Student: What is the target?

Tutor: A HigA2-like helix-turn-helix protein from Vibrio, possibly just one domain of it. The binder is a nanobody. None of these designs has been made or tested; structures and binding effects alike are predictions.

Student: Here are the sequences, each numbered sequentially rather than by an antibody scheme.

Target: MTKKTETPDGGSLSFRLILASRVKKEILERNWGQVEAAKNLETSQSRISYVMNLKVEELAEKSLLKMLILLGHEIDSELVEEHGEEFIRVEIHKPTK

Starting nanobody: EVQLVESGGGLVQTGGSLRLSCTASGSISIFDVLGWYRQVPGTQYELVAGIISDGTTVYEDSVKGRFTISRDNAKNTLYLQMNSLKPEDTGMYYCAGLLFKPLSSSWGQGTQVTVSS

Co-folded model of the target and the binder:
């Protein structure tokens, strides 16, 4: 069974940090330089530099999610209600061989 | 489930130092991101410092040069060395471990840091 997860606690910066960490790992695993990464992830070299240095305050969640999708990840989301408040629960996974 | 317990908080005068420790009930090497967060009463949590598996660190601008995050995987412990403390550093400090797969987080219960003028 696939486990459901909530958005990480600690606000938007925590979420961007875990996303950026994964993007960085994927870039390194593919042995891309920053120019190649920017081209393949359809973004600027400056944004790639921000990812590599974890400058997440300069990165939007949407940009990081797009990069993960281009790296082959799938995003599942679910609207959930807890304690009278609504949350979007997000799961991000990459099909493996 | 890995549990995290913070220690090392306390009352200290301006200019002083504290070293926070975060001990895990299991391996901290499983986490994609380890970090320290703080909350001042009436405010949102803010990331103070983070470290990822490759050793890359990130710091909030207000603590750069004064705080140092580190870890000892053999002891399953994350540290925050806090130097040149200021009253504005006062708050509850939380250790957190973030996992990407599945997307989740583990948090400690916090340790209080109070910096007096």
């Amino acid at each position: 069974m696939t486990k459901k997860t909530e958005t990480p606690d600690g606000g938007s910066l925590s979420f961007r940090l875990i996303l950026a960490s994964r993007v960085k790992k994927e870039i390194l695993e593919r042995n891309w330089g920053q120019v190649e990464a920017a081209k393949n992830l359809e973004t600027s070299q400056s944004r790639i530099s921000y990812v590599m240095n974890l400058k997440v305050e300069e990165l939007a969640e949407k940009s990081l999610l797009k990069m993960l999708i281009l790296l082959g990840h799938e995003i599942d989301s679910e609207l959930v209600e807890e304690h009278g408040e609504e949350f979007i629960r997000v799961e991000i996974h990459k099909p493996t061989k | 489930e890995v549990q995290l317990v913070e220690s090392g908080g306390g009352l200290v005068q301006t200019g002083g130092s504290l070293r926070l420790s975060c001990t895990a009930s299991g391996s901290i090497s499983i986490f994609d991101v380890l970090g320290w967060y703080r909350q001042v009463p009436g405010t949102q949590y803010e990331l103070v410092a983070g470290i990822i598996s490759d050793g890359t660190t990130v710091y909030e601008d207000s603590v750069k040069g004064r705080f140092t995050i580190s870890r000892d995987n053999a002891k399953n412990t994350l540290y925050l060395q806090m130097n040149s403390l200021k009253p504005e550093d006062t708050g509850m400090y939380y250790c957190a471990g973030l996992l990407f797969k599945p997307l989740s987080s583990s948090w400690g219960q916090g340790t209080q840091v109070t910096v007096s003028s």

Where does the nanobody sit?

Tutor: Mainly against the target's helix bearing Ser14, Phe15, Leu17, Ile18, Arg22 and Lys24, with Leu54 on one flank and a strand carrying Val90 and Ile92 on the other.

Student: Take Leu99Phe/Leu103Thr in the binder's CDR3. Leu99 grazes the target's Ile18, while Leu103 rests on its Phe15, Ile18 and Val90. Would I regret ordering this, binding-wise?

Tutor: Probably; predicted binding is far worse, with no reliable pose. Threonine may be too small and polar for that greasy patch, or phenylalanine too bulky, but the mutations can't be judged separately.

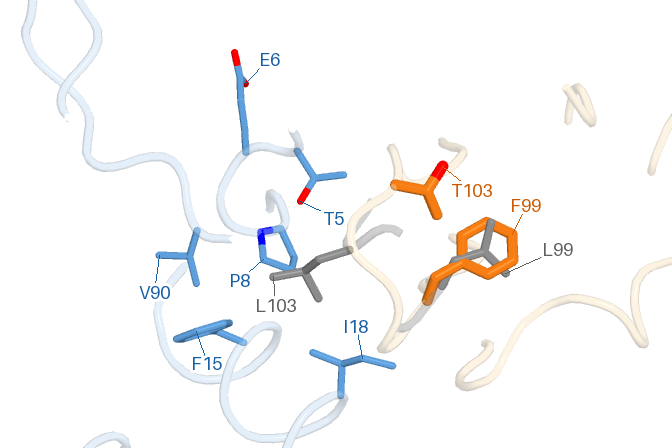
Leu99Phe/Leu103Thr near the target's Phe15, Ile18 and Val90, with old side chains gray, new ones orange and target residues blue. Each close-up shows one of several predicted models, with close polar atoms joined by dashes; a bond that most other predictions lack is treated as absent in the text.

Student: In CDR2, Thr56 hydrogen-bonds to the target's Lys24 and touches its Leu54. Does Thr56Gln hold on more tightly?

Tutor: Seemingly not; the modelled grip stays similar. Glutamine keeps those contacts, reaches the target's Asn53 and hydrogen-bonds to its Met52 backbone. Immobilizing a flexible side chain may offset the gain. Thr56 stays.

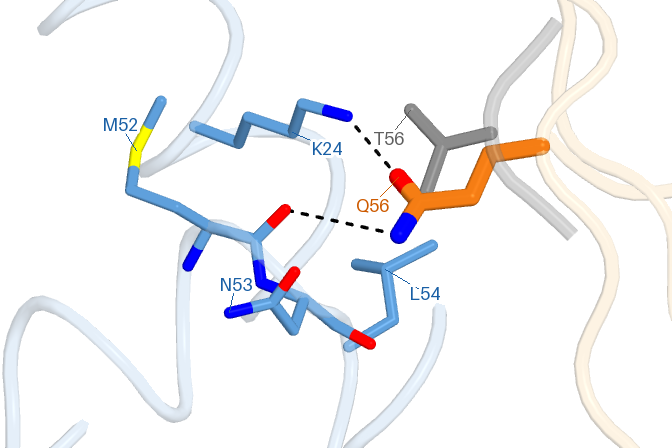
Thr56Gln with the target's Lys24, Met52, Asn53 and Leu54.

Student: Leu103Ile alters the residue lying on the target's Phe15, Ile18 and Val90. Is weaker binding predicted than for the best design so far?

Tutor: No, comparable binding is predicted. Isoleucine keeps the target's Phe15 and trades Ile18 and Val90 for Ile92, apparently an even exchange of hydrophobic contacts. Leu103 is retained.

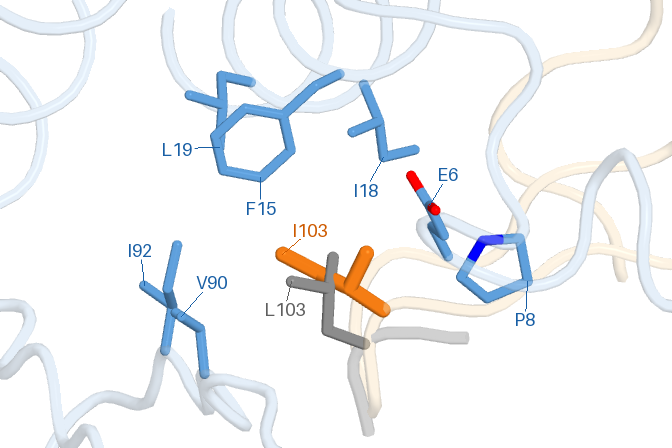
Leu103Ile with the target's Phe15, Ile18, Val90 and Ile92.

Student: Val33 in CDR1 sits against the target's Leu17 and Ile18. Is Val33Ile an order I'd regret?

Tutor: Probably; binding is predicted to be much weaker, and no convincing complex emerges. Isoleucine adds only one carbon, which suggests there is little spare room against this helix.

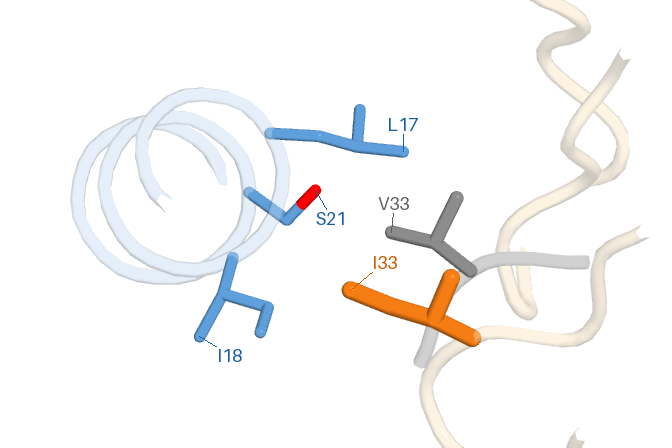
Val33Ile with the target's Leu17, Ile18 and Ser21.

Student: Its neighbor Asp32 also touches the target's Ile18. Does Asp32Phe grip more tightly?

Tutor: Seemingly not; the predicted grip loosens greatly, leaving no trustworthy pose. A ring might seem suited to Ile18, but the target's polar Ser21 and Arg22 are nearby and may prefer an acid.

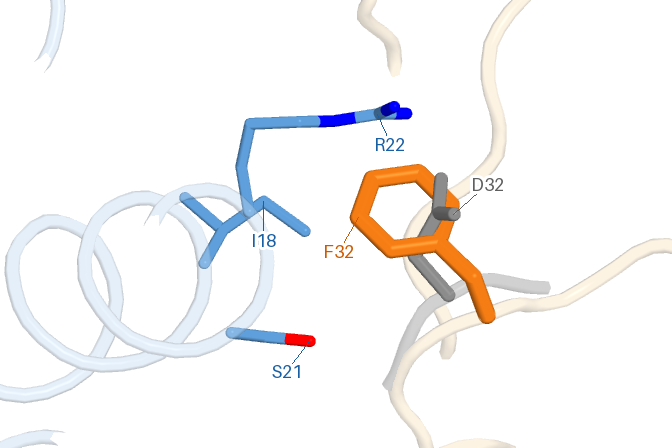
Asp32Phe near the target's Ile18, Ser21 and Arg22.

Student: Leu98 in CDR3 leans on the target's Ile18 too. Is weaker binding expected from Leu98Ile?

Tutor: Yes, weaker binding is predicted. The nanobody shifts, Ile98 meets the target's Pro8 instead, and the binder's Asp32, Val33 and Phe100 all leave Ile18. Branching next to the backbone may disturb how the loop sits.

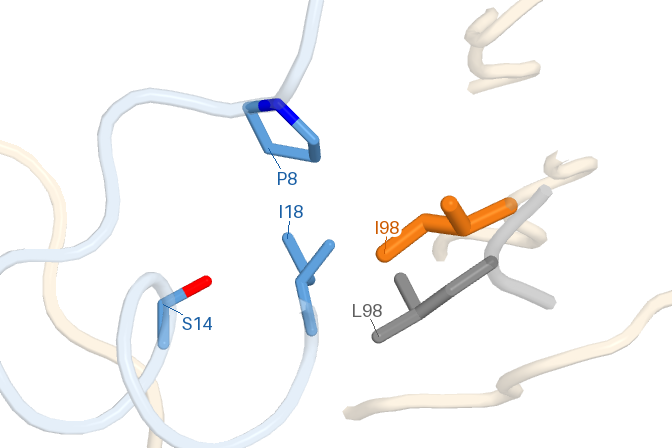
Leu98Ile with the target's Pro8, Ser14 and Ile18.

Student: Phe100 in CDR3 nestles among the target's Ile18, Arg22, Leu68, His73 and Ile92. Would I regret Phe100Tyr?

Tutor: Probably; computed binding gets worse. Tyrosine gains a hydrogen bond to the target's His73 but loses Leu68. That bond may not repay putting a hydroxyl in a largely hydrophobic pocket.

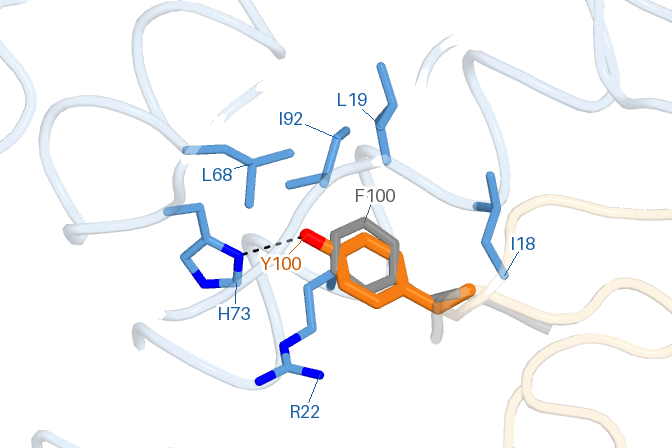
Phe100Tyr with the target's Ile18, Arg22, Leu68, His73 and Ile92.

Student: Val58Tyr/Phe100Leu changes that pocket residue along with CDR2's Val58, which touches the target's Leu54. Does this variant hold on more tightly?

Tutor: Seemingly yes, by the prediction, and it becomes the best design so far. The pose shifts, with Tyr58 covering the target's Leu13, Val56 and Glu57 and hydrogen-bonding to Glu57. Leu100 retains the target's Ile18, Arg22 and Ile92. Tyrosine's wider reach is a plausible reason, but both mutations arrive together, and both carry forward.

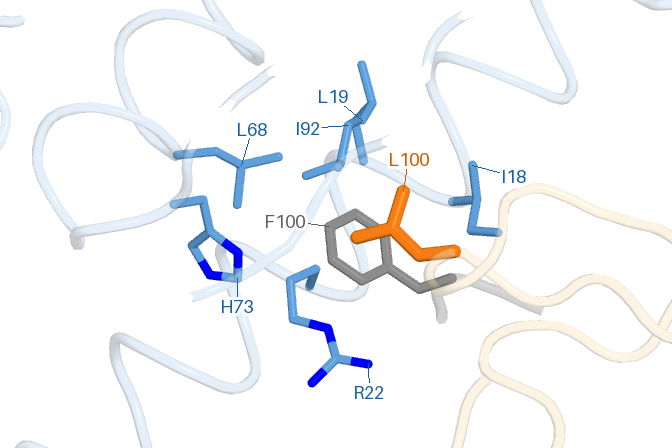
Phe100Leu with the target's Ile18, Arg22, Leu68, His73 and Ile92.

Student: Leu98 now only brushes the target's Ser14 and Ile18. Is Leu98Thr expected to bind less well?

Tutor: Yes, far weaker binding is predicted. Threonine touches the target's Ser14, but the nanobody moves, taking its Asp32 off Ile18 and its Leu100 off Ile92. Threonine branches early, like isoleucine, so leucine's shape may matter for supporting the loop.

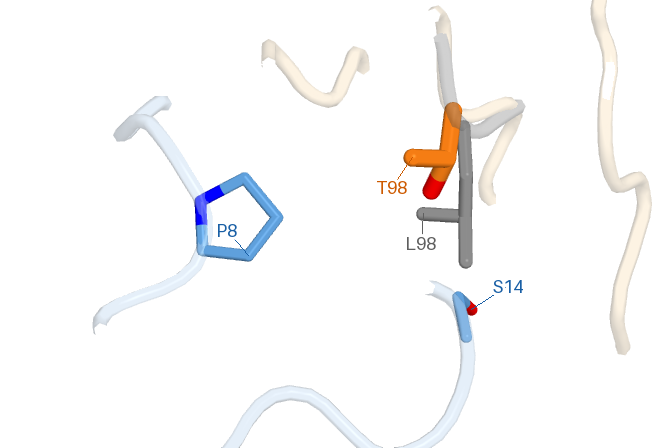
Leu98Thr with the target's Pro8 and Ser14.

Student: Leu100 lies against the target's Ile18, Arg22 and Ile92. Would ordering Leu100Thr be a mistake?

Tutor: Probably; predicted binding drops sharply, and the nanobody finds no dependable placement. Threonine is likely too short and polar to fill the pocket.

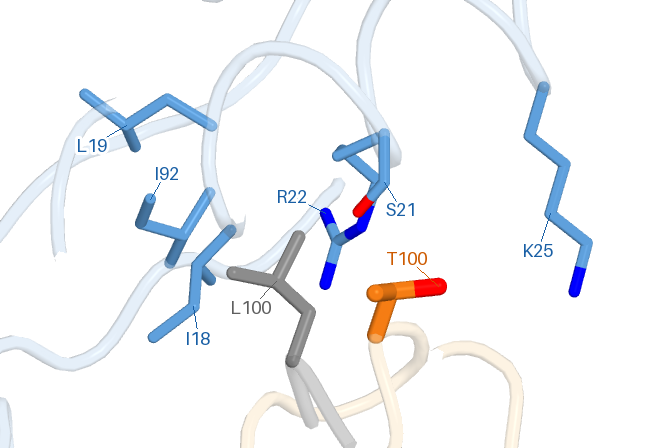
Leu100Thr with the target's Ile18, Leu19, Arg22 and Ile92.

Student: In the current pose, Asp32 touches the target's Ile18, forms a salt bridge with its Arg22 and hydrogen-bonds through the backbone to its Ser21. Does Asp32Asn hold tighter?

Tutor: Seemingly not; the modelled hold is much looser. Asparagine merely skims the target's Ile18, and the displaced nanobody loses contacts made by its Val33 and Ile52. Asparagine is about aspartate's size, so the missing charge is the likely cause.

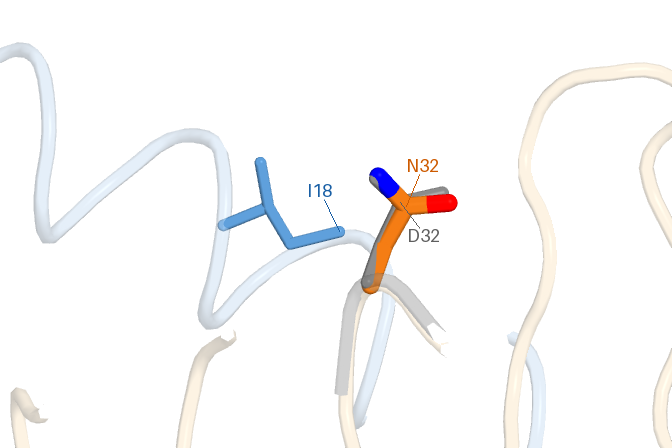
Asp32Asn with the target's Ile18.

Student: Leu100Glu puts an acid where leucine meets the target's Ile18, Arg22 and Ile92. Is weaker binding predicted here?

Tutor: Yes, much weaker binding is predicted, with no credible pose. Despite the arginine, burying a charge between isoleucines is probably too costly.

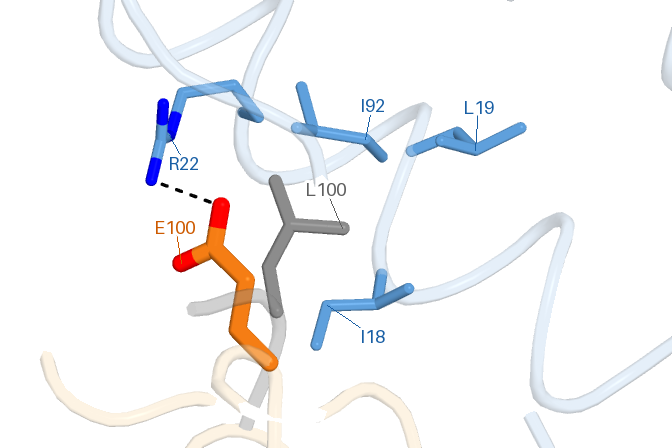
Leu100Glu with the target's Ile18, Leu19, Arg22 and Ile92.

Student: Asp32Gln/Val33Pro replaces both the aspartate paired with the target's Arg22 and the valine on its Leu17 and Ile18. Would I regret it?

Tutor: Probably; computed binding is far worse, and the placement is uncertain. Glutamine lacks the charge, and proline constrains the backbone, so either could be responsible.

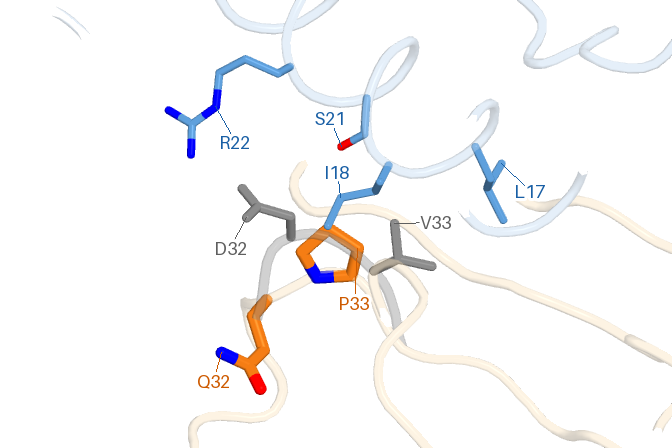
Asp32Gln/Val33Pro near the target's Leu17, Ile18, Ser21 and Arg22.

Student: Ile52 in CDR2 contacts the target's Ser21 and Leu54. Does Ile52Met strengthen the hold?

Tutor: Seemingly not; the predicted hold weakens severely, with no well-defined complex. Methionine is also hydrophobic, so this spot may need isoleucine's compact, stiffer shape.

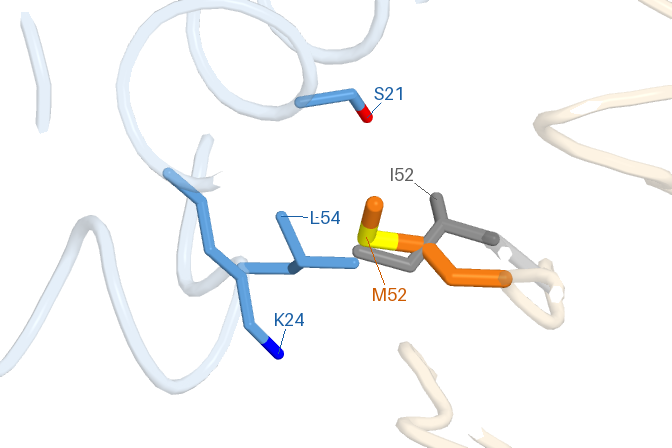
Ile52Met with the target's Ser21, Lys24 and Leu54.

Student: Asp32Glu lengthens the side chain beside the target's Ile18, Ser21 and Arg22. Is poorer binding expected?

Tutor: No; better binding is predicted, making this the best design so far. Glutamate keeps the salt bridge and backbone hydrogen bond, and also lies against Arg22. The binder's Leu100 gains a backbone hydrogen bond with the target's Ile92. The extra reach may preserve the charge pair while letting CDR3 settle against the strand.

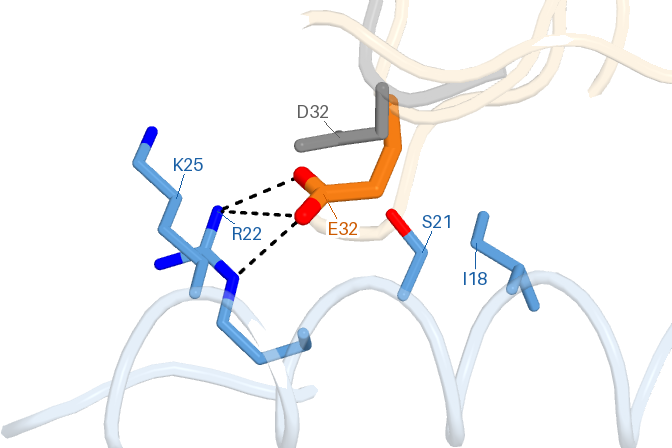
Asp32Glu with the target's Ile18, Ser21, Arg22 and Lys25.

Student: Pro102 in CDR3 now rests on the target's Arg89. Is Pro102Arg something I'd regret?

Tutor: Probably; modelled binding gets far worse. Arginine forms a salt bridge with the target's Glu82 and touches its Phe87, but the pose shifts and the binder's Glu32 loses Ser21 and Arg22. Proline's rigidity may have been holding the loop in place.

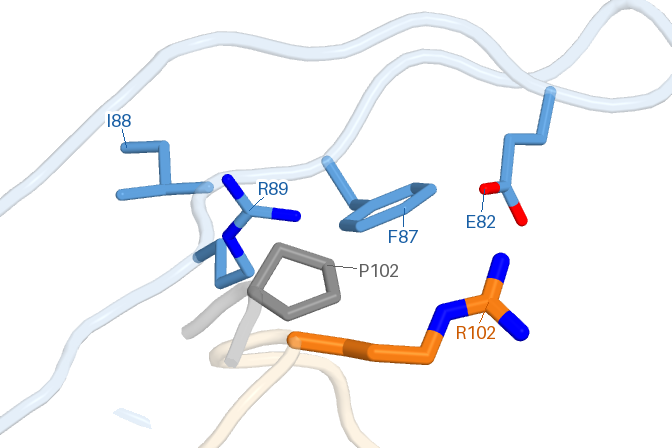
Pro102Arg with the target's Glu82, Phe87 and Arg89.

Student: Consider Asp54His/Leu103Val. CDR2's Asp54 forms a salt bridge with the target's Lys24. Leu103 touches the target's Phe15, Ile18 and Val90, with a backbone hydrogen bond to Val90. Is the grip tighter?

Tutor: Seemingly not; it is predicted to be far looser. Histidine gives up the salt bridge and touches the target's Leu28, while valine trades the target's Ile18 for Ile92. Isoleucine tolerated a similar trade earlier, so I suspect the lost charge, though neither mutation is isolated.

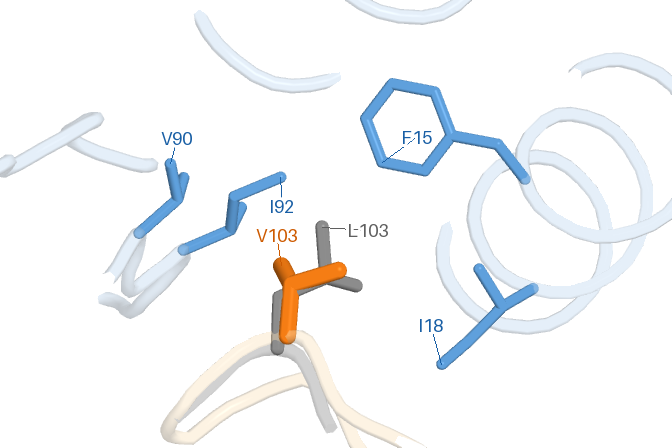
Leu103Val with the target's Phe15, Ile18, Val90 and Ile92.

Student: Leu100Phe restores the ring where leucine touches the target's Ile18, Arg22 and Ile92 and bonds to Ile92's backbone. Should weaker binding be expected?

Tutor: No, comparable binding is predicted, so Leu100 stays. Phenylalanine regains the target's His73 but loses that backbone bond. Either residue seems to fill the pocket adequately, hinting that Tyr58 drove the earlier paired gain, although the binder's position 32 has changed since.

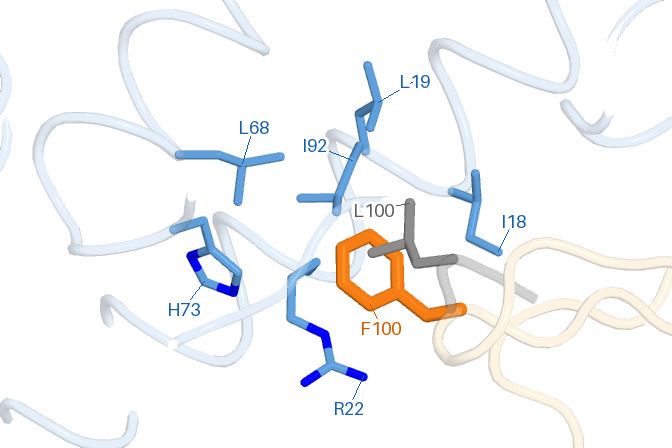
Leu100Phe with the target's Ile18, Arg22, His73 and Ile92.

Student: Lys101 in CDR3 lies against the target's Glu91 and His93. Would I regret ordering Lys101Glu?

Tutor: No, it improves predicted binding and is kept. Glutamate stays on the target's His93, forms a salt bridge with its Arg22 and hydrogen-bonds to its Lys94 backbone. The backbone bonds from the binder's Glu32 and Leu100 disappear, but replacing a positive charge near Arg22 with a negative one apparently outweighs that.

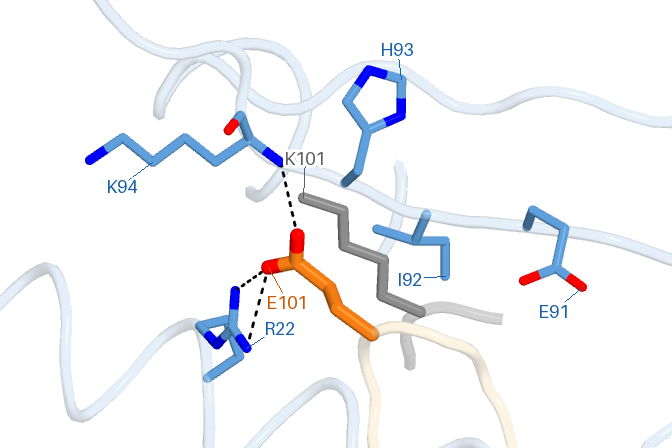
Lys101Glu with the target's Arg22, Glu91, His93 and Lys94.

Student: Which design comes out best overall?

Tutor: The one carrying Asp32Glu/Val58Tyr/Phe100Leu/Lys101Glu. It has a confidently modelled interface and is predicted to bind far better than the starting nanobody.

Its sequence: EVQLVESGGGLVQTGGSLRLSCTASGSISIFEVLGWYRQVPGTQYELVAGIISDGTTYYEDSVKGRFTISRDNAKNTLYLQMNSLKPEDTGMYYCAGLLLEPLSSSWGQGTQVTVSS

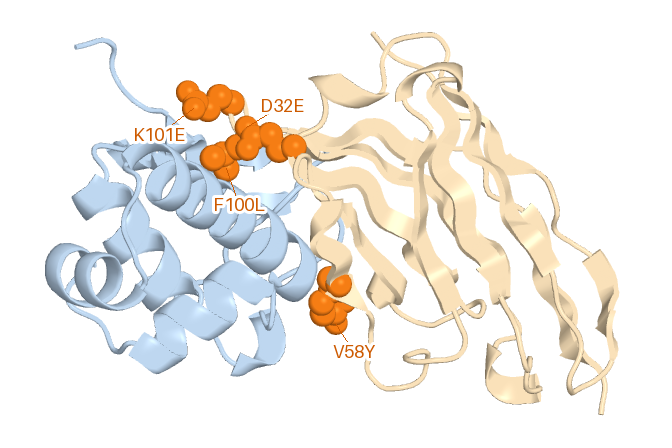
The final complex, with the target pale blue, the binder pale orange and side chains that differ from the start as orange spheres.

Student: So what does this target want from a binder?

Tutor: The predictions favor a closely fitted hydrophobic center. The binder's Val33 covers the target's Leu17 and Ile18, and its Ile52 meets Ser21 and Leu54. Binder position 100 suits leucine or phenylalanine, between the target's Ile18, Arg22 and Ile92, and position 103 suits leucine or isoleucine against the target's Phe15.

Around that center, they favor acids facing the target's basic residues: Glu32 and Glu101 at Arg22, and probably Asp54 at Lys24. The binder's Tyr58 appears to extend the interface usefully toward the target's Leu13 and Glu57, while its Leu98 and Pro102 seem to support CDR3.

They disfavor removing the charge at binder position 32, putting polar groups at 100, enlarging Val33, making position 52 more flexible, or introducing early branching at 98. A new hydrogen bond or salt bridge appears to help only when the central fit survives.